Side-chain replacements in a nanobody against a bacterial DUF4222 protein

A helical histidine lay at the centre of the site on the target, a bacterial DUF4222 domain-containing protein, of which the sequence may represent one domain. The binder was a 126-residue nanobody, numbered sequentially along its chain. All structures and binding effects were computed, and however plausible, none was measured.

Target sequence: MQKGFNSDITVRGQKYHVQTEDWGMQNPFLVSRIFCNGAVMKTIKIPHEQVLKSGSTHKEDAIRHALHRQHSTIIDTLMAGGMP

Starting nanobody: QVQLQESGGGLVMTGGSLRLSCAVSGRTFIIDTMAWFRQAPGKEREFVSGMNLFGDKTYSADSVKDRFTISRDKTKNTVYLQMNSLKPEDTAVYYCAAGDHYDVDNPYDESNFDYWGQGTQVTVSS

Predicted structure:
Amino acid sequence: MQKGFNSDITVRGQKYHVQTEDWGMQNPFLVSRIFCNGAVMKTIKIPHEQVLKSGSTHKEDAIRHALHRQHSTIIDTLMAGGMP
Amino acid sequence: QVQLQESGGGLVMTGGSLRLSCAVSGRTFIIDTMAWFRQAPGKEREFVSGMNLFGDKTYSADSVKDRFTISRDKTKNTVYLQMNSLKPEDTAVYYCAAGDHYDVDNPYDESNFDYWGQGTQVTVSS
């Protein structure tokens, strides 16, 4: 289970909180939740296998960077006026 | 949009030292990797040294690994290249580069970097 990311952003006066977590090997997903006004507006769930190369010994590094990439992509989309 | 600005280049004697700086601005939250590349006249651009987002993994090309050190100051959004024991063959334009992804098997391939500075000239004289 790798350390996740949390961000607070304001876009056109609307506040969002974005949380991205690694649910670990027992539930192998990278899960992002977008909060607005205290409620989850959207959940993005990506399986570990989608971000891992077969046979790689660098699985922990791949998950760490995938969490960052997933989180950053969501922030970028929100700042551009979209919803991931 | 990420903007990179190198500084600290110049003329230095063989055996001397120089520290390059790369100021990073813009949407810095998307950056996953940072690296230094260099290009000597008539040669292809080559990797010098790089580091991951977390700062716990660095790599340098064999030709410089005992002499050059990459580092960063997270509070200033600045990446450095400390160059010691400089040789005439280190003469080149040095580029700071940033990528928004990390290839764990080949993290410092040039194709992984989407953002580049203008470059700073380093000249090492005999």
């Amino acid at each position: 289970m790798q350390k996740g990311f949390n961000s607070d952003i304001t876009v056109r006066g609307q506040k969002y909180h974005v949380q991205t977590e690694d649910w670990g090997m027992q539930n192998p997903f990278l899960v992002s939740r977008i909060f607005c006004n205290g409620a989850v507006m959207k959940t993005i769930k990506i399986p570990h296998e989608q971000v891992l190369k077969s046979g790689s010994t660098h699985k922990e590094d791949a998950i760490r960077h995938a969490l960052h990439r997933q989180h950053s992509t969501i922030i970028d989309t929100l700042m551009a006026g979209g919803m991931p | 949009q990420v903007q990179l600005q190198e500084s600290g280049g110049g003329l230095v004697m063989t055996g001397g030292s120089l520290r390059l700086s790369c100021a990073v601005s813009g949407r810095t939250f998307i950056i996953d990797t940072m690296a230094w590349f260099r290009q000597a006249p008539g040669k292809e651009r080559e990797f010098v040294s790089g580091m991951n987002l977390f700062g716990d993994k660095t790599y340098s090309a064999d030709s410089v690994k005992d002499r050059f050190t990459i580092s960063r100051d997270k509070t200033k959004n600045t990446v450095y290249l400390q160059m010691n024991s400089l040789k005439p063959e280190d003469t080149a334009v040095y580029y700071c580069a940033a990528g928004d992804h990390y290839d764990v098997d080949n993290p410092y391939d040039e194709s992984n970097f989407d953002y580049w500075g203008q470059g700073t000239q380093v000249t090492v004289s005999s």

That histidine, target His65, touched all three binding loops of the nanobody (CDR1, CDR2 and CDR3). The starting sequence served as the first lead.

Design 1. The D32T/D105E mutant was predicted to bind less avidly than the current lead, and could not be placed reliably. CDR1 Asp32 had hydrogen-bonded to target His65 and His68, while CDR3 Asp105 had paired with target Lys53 and hydrogen-bonded to His58. Removing one carboxylate and lengthening the other side chain may have disturbed these bonds.

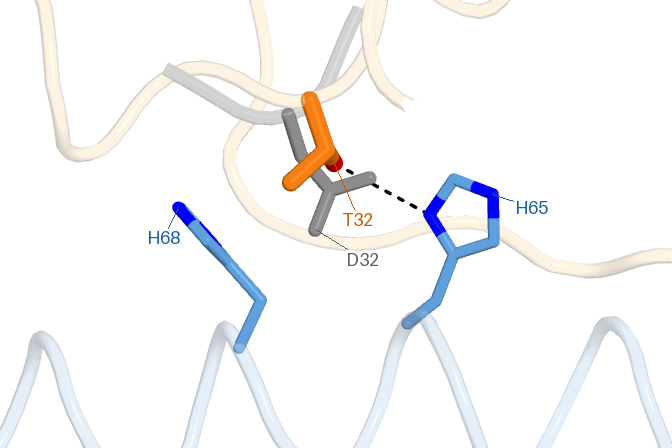
D32T near target His65 and His68, with the old side chain gray, the new one orange and target residues blue. Dashes in these pictures mark polar contacts in a single prediction; the text counts only contacts that most of the models share.

Design 2. The expectation was that F29R/H101Y/Y102H weakened binding. CDR1 Phe29 had rested against target Ser72 and Ile75. In CDR3, His101 had grazed target Arg69 and Tyr102 had lain against His65. The variant's placement was uncertain, so its contacts offered no explanation.

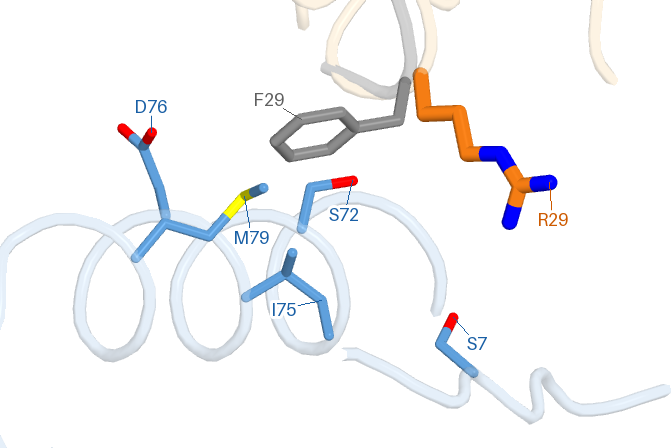
F29R overlaid on the earlier pose, near target Ser72, Ile75 and Asp76.

Design 3. F29R/L53W/Y102H held the predicted binding advantage over the current lead and replaced it. Arg29 kept a backbone hydrogen bond to target Ser72 and the packing on Ile75, lost the backbone bond to His68, and added a salt bridge to Asp76. In CDR2, Leu53 had touched only target His68, whereas the larger Trp53 hydrogen-bonded to it and also reached Phe5. His102 stayed against target His65. Binder Ile30, Asn52 and His101 gained packing, while Asp105 lost its salt bridge. The contrast with design 2 suggested that Trp53, retention of His101, or both mattered.

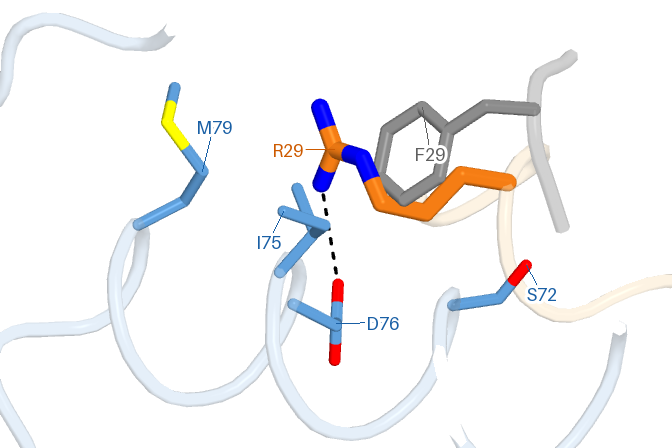
F29R near target Ser72, Ile75, Asp76 and Met79.

Design 4. The modelled interaction between the target and the N52T/H101V variant suffered greatly, and no dependable binding mode emerged. CDR2 Asn52 had lain against target His65, and CDR3 His101 against Arg69. The compact, branched replacements may have fitted these surfaces poorly.

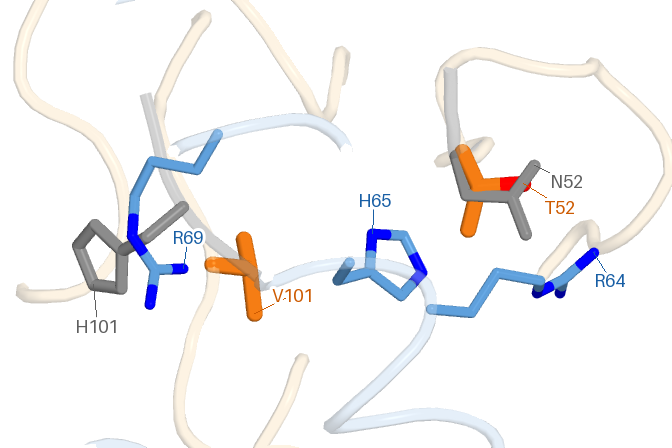
N52T and H101V overlaid on the earlier pose, near target Arg64, His65 and Arg69.

Design 5. For I31R/D32N/D56F, predicted binding strength shrank sharply, leaving the complex ill defined. CDR1 Ile31 had only brushed target His68, but Asp32 had bonded to both His65 and His68, and CDR2 Asp56 had paired with target Arg64. Removing two negative charges and adding a positive one probably suited this basic helix badly.

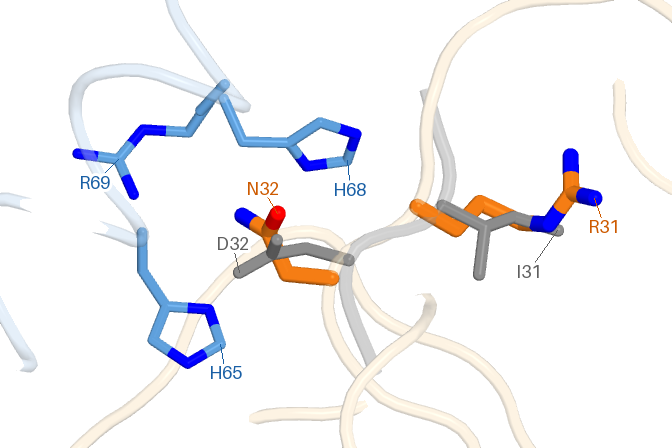
I31R and D32N overlaid on the earlier pose, near target His65, His68 and Arg69.

Design 6. The R29K/K57R mutant was expected to bind far less avidly than the current lead and had no trustworthy placement. Arg29 had paired with target Asp76, and CDR2 Lys57 with target Asp61, close to the like-charged Arg64. Both replacements preserved charge, so side-chain shape or hydrogen-bond geometry presumably mattered at one or both positions.

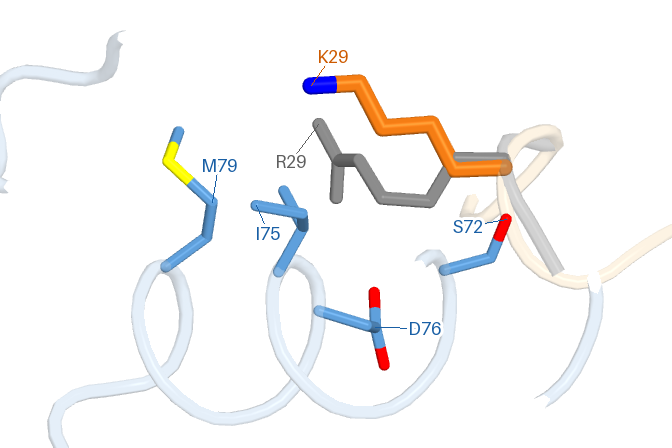
R29K overlaid on the earlier pose, near target Ser72, Ile75 and Asp76.

Design 7. D32A/D100V/F113M was predicted to weaken binding greatly, with no settled arrangement on the target. In CDR3, Asp100 had only skimmed target Arg69, and Phe113 had made no steady contact. Alanine could not reproduce the hydrogen bonds from Asp32 to target His65 and His68, a plausible but unisolated cause.

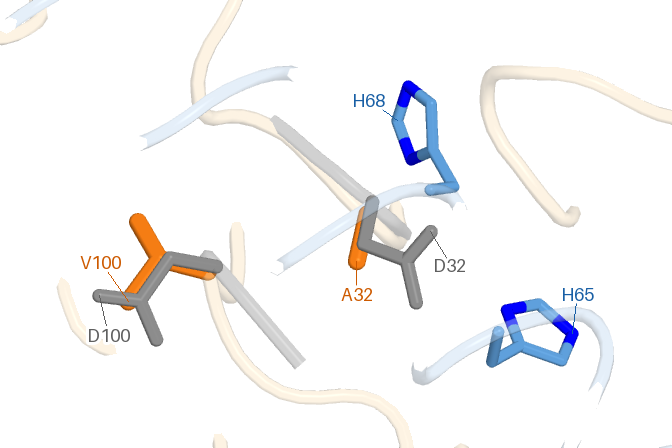
D32A and D100V overlaid on the earlier pose, near target His65 and His68.

Design 8. Between D100W/D105L and the current lead, the computed binding advantage lay heavily with the lead. Asp100 had bordered target Arg69, and Asp105 had hydrogen-bonded to Ser56 and His58 in a target loop. The variant could not be positioned reliably, but leucine lacks a polar group for those bonds, and tryptophan may have crowded the interface edge.

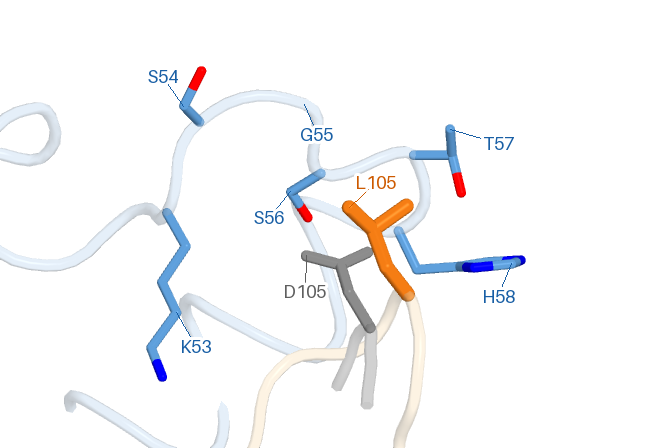
D105L beside target Lys53, Ser56, Thr57 and His58.

Design 9. The predicted interaction with the F54S/D100Y/D103K variant deteriorated severely, and its geometry was unresolved. CDR2 Phe54 had covered target Phe5, Arg64 and His65, a surface probably too broad for serine. Tyrosine removed the acid near target Arg69, and CDR3 Lys103 put a like charge where Asp103 had paired with target Lys53.

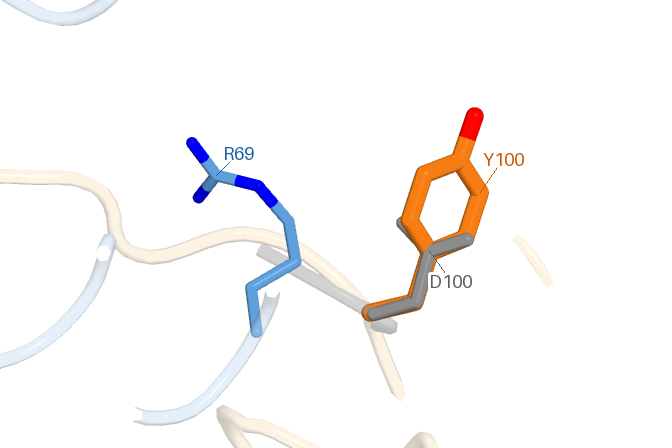
D100Y overlaid on the earlier pose, near target Arg69.

Design 10. For I30V/H101Y, predicted binding strength grew substantially, and the variant became the current lead. The smaller CDR1 Val30 still touched target Asp76, and Tyr101 lay against target Arg69 as histidine had. Binder Asp32 gained packing and a salt bridge with Arg69. A broader ring may have helped position that arginine, although the two replacements were not separated. H101Y had also appeared in the unfavorable design 2, so its effect may depend on its neighbors.

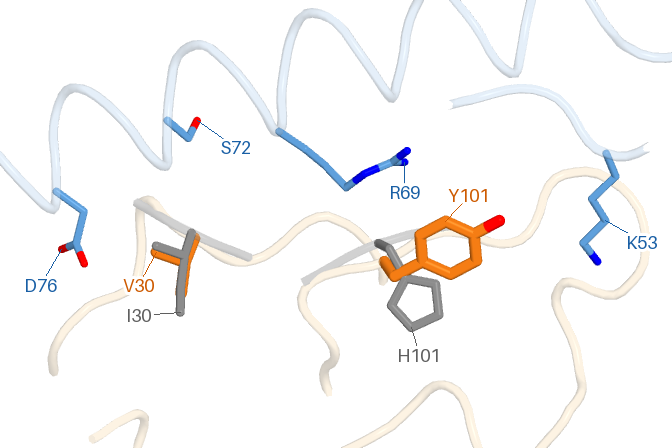
I30V and H101Y near target Arg69, Ser72 and Asp76.

Design 11. The R27Y/F54Y/Y101E mutant was predicted to bind much less avidly than the current lead and could not be located with confidence. Tyrosine could not maintain the salt bridge from CDR1 Arg27 to target Asp76. Position 54 acquired a hydroxyl where it had covered target Phe5, Arg64 and His65, and position 101 lost its ring against Arg69. Any of these could have contributed.

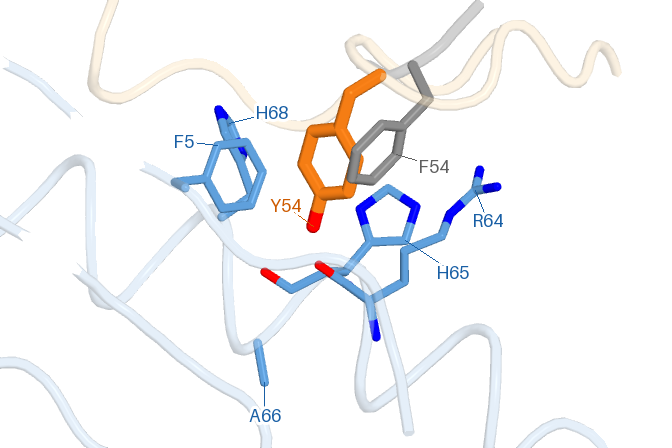
F54Y overlaid on the earlier pose, near target Phe5, Arg64, His65 and His68.

Design 12. The models indicated that R29N/Y59K weakened binding greatly. Asn29 still hydrogen-bonded to target Ser72 but lost arginine's packing on Ile75 and Asp76 and its salt bridge. CDR2 Tyr59 had merely grazed target Asp61, and Lys59 made no lasting contact. The short, neutral asparagine was therefore the likelier cause.

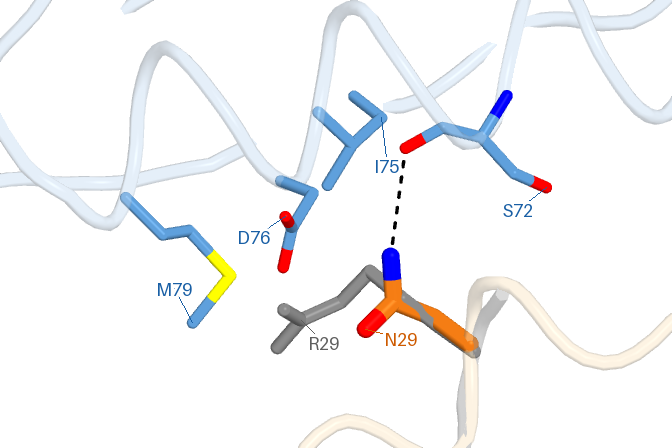
R29N near target Ser72, Ile75 and Asp76.

Design 13. R29Y/V30I/H102Y ceded the predicted binding advantage to the current lead. Tyr29 preserved the packing on target Ile75 and Asp76 but offered Asp76 a hydrogen bond instead of a salt bridge. Ile30 and Tyr102 kept their predecessors' contacts with target Asp76 and His65. Binder Asn52 gained a hydrogen bond to His65, while Lys57 lost its salt bridge to target Asp61. The lost charge pairs may explain the decline.

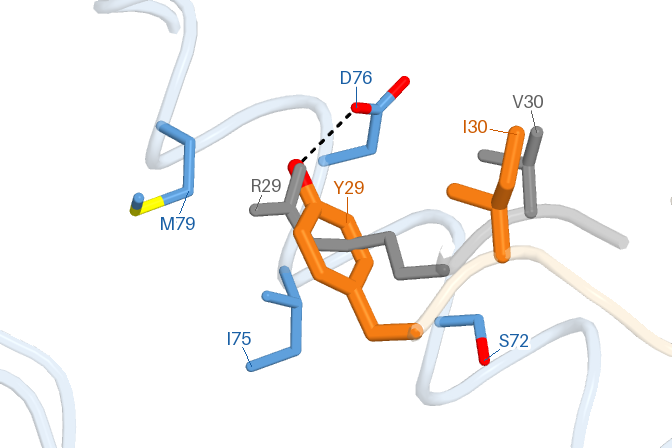
R29Y and V30I near target Ser72, Ile75 and Asp76.

Design 14. The computed interaction with the F54V/D103V variant suffered heavily, yielding no credible placement. Valine probably covered less of target Phe5, Arg64 and His65 than Phe54 had, and could not replace Asp103 as the charged partner of target Lys53.

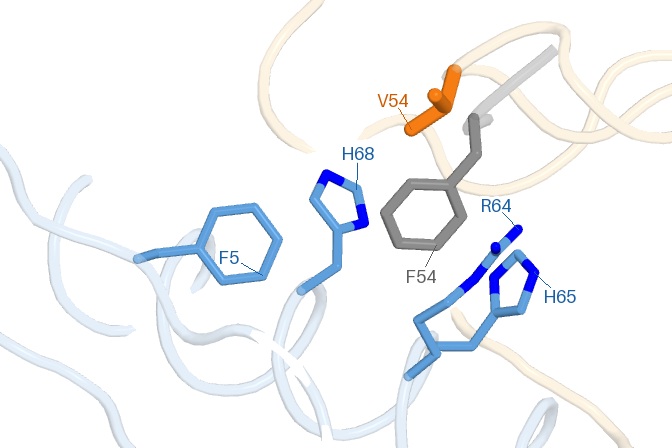
F54V overlaid on the earlier pose, near target Phe5, Arg64 and His65.

Design 15. For D56E/D105S, expected binding strength fell steeply, and the orientation was indeterminate. Asp56 had paired with target Arg64, and Asp105 had bonded to target Ser56 and His58. Glutamate kept the charge and serine remained polar, so precise reach may have mattered.

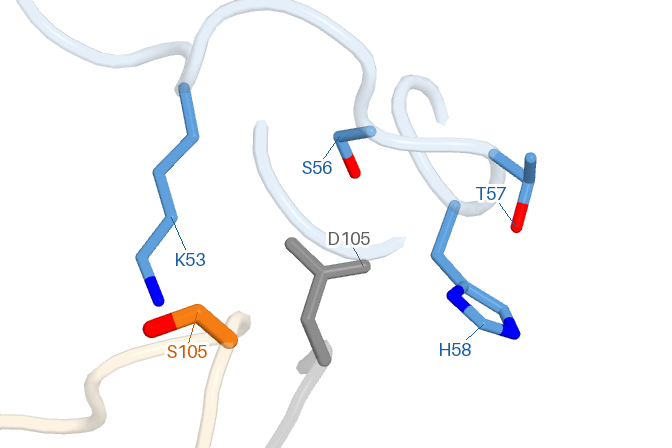
D105S overlaid on the earlier pose, near target Lys53, Ser56 and His58.

Design 16. The D32K/F54S/N106Y mutant was predicted to bind far less avidly than the current lead, without a reliable model of the complex. Lys32 reversed the charge facing target Arg69, His65 and His68, probably causing repulsion, and Ser54 removed the ring against target Phe5. CDR3 Asn106 had made only marginal contact with target Lys53.

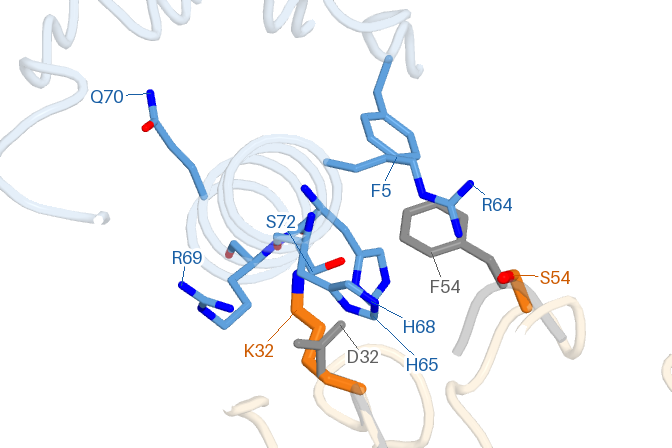
D32K and F54S overlaid on the earlier pose, near target Phe5, His65, His68 and Arg69.

The best overall was design 10, which carried F29R/I30V/L53W/H101Y/Y102H. Its interface was modelled with confidence, and it was predicted to bind far better than the starting nanobody.

Final sequence: QVQLQESGGGLVMTGGSLRLSCAVSGRTRVIDTMAWFRQAPGKEREFVSGMNWFGDKTYSADSVKDRFTISRDKTKNTVYLQMNSLKPEDTAVYYCAAGDYHDVDNPYDESNFDYWGQGTQVTVSS

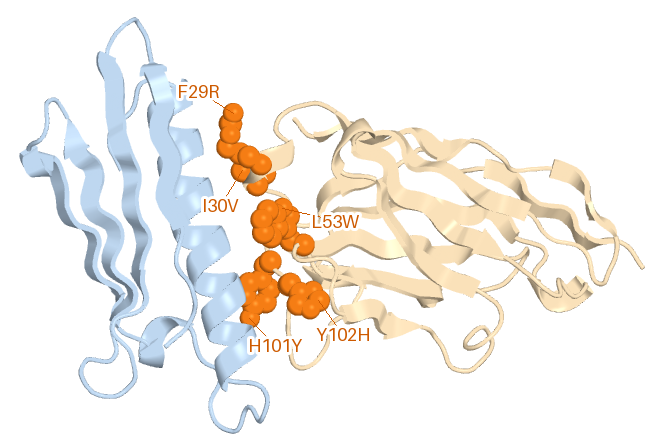
The final complex, with the target pale blue, the binder pale orange and side chains differing from the start as orange spheres.

The predictions favored a binder that matched the target's charges and laid aromatic rings along its helix. Arginines at binder positions 27 and 29 met target Asp76, and Lys57 met Asp61. Aspartates at 32, 56 and 103 met target Arg69, Arg64 and Lys53, with Asp32 also bonding to His65 and His68, and Asp105 to Ser56 and His58. Trp53 and Phe54 covered target Phe5 and the adjacent helix, Tyr101 and His102 lay against Arg69 and His65, and valines at 30 and 104 supplied compact packing.

Because replacements always came in groups, individual preferences remained inferences. The predictions argued against neutralizing or reversing the paired charges, shrinking Phe54, removing the ring at 101, or replacing Asp100 with a hydrophobic residue. Even conservative exchanges, such as aspartate to glutamate or arginine to lysine, appeared only in designs predicted to bind less well.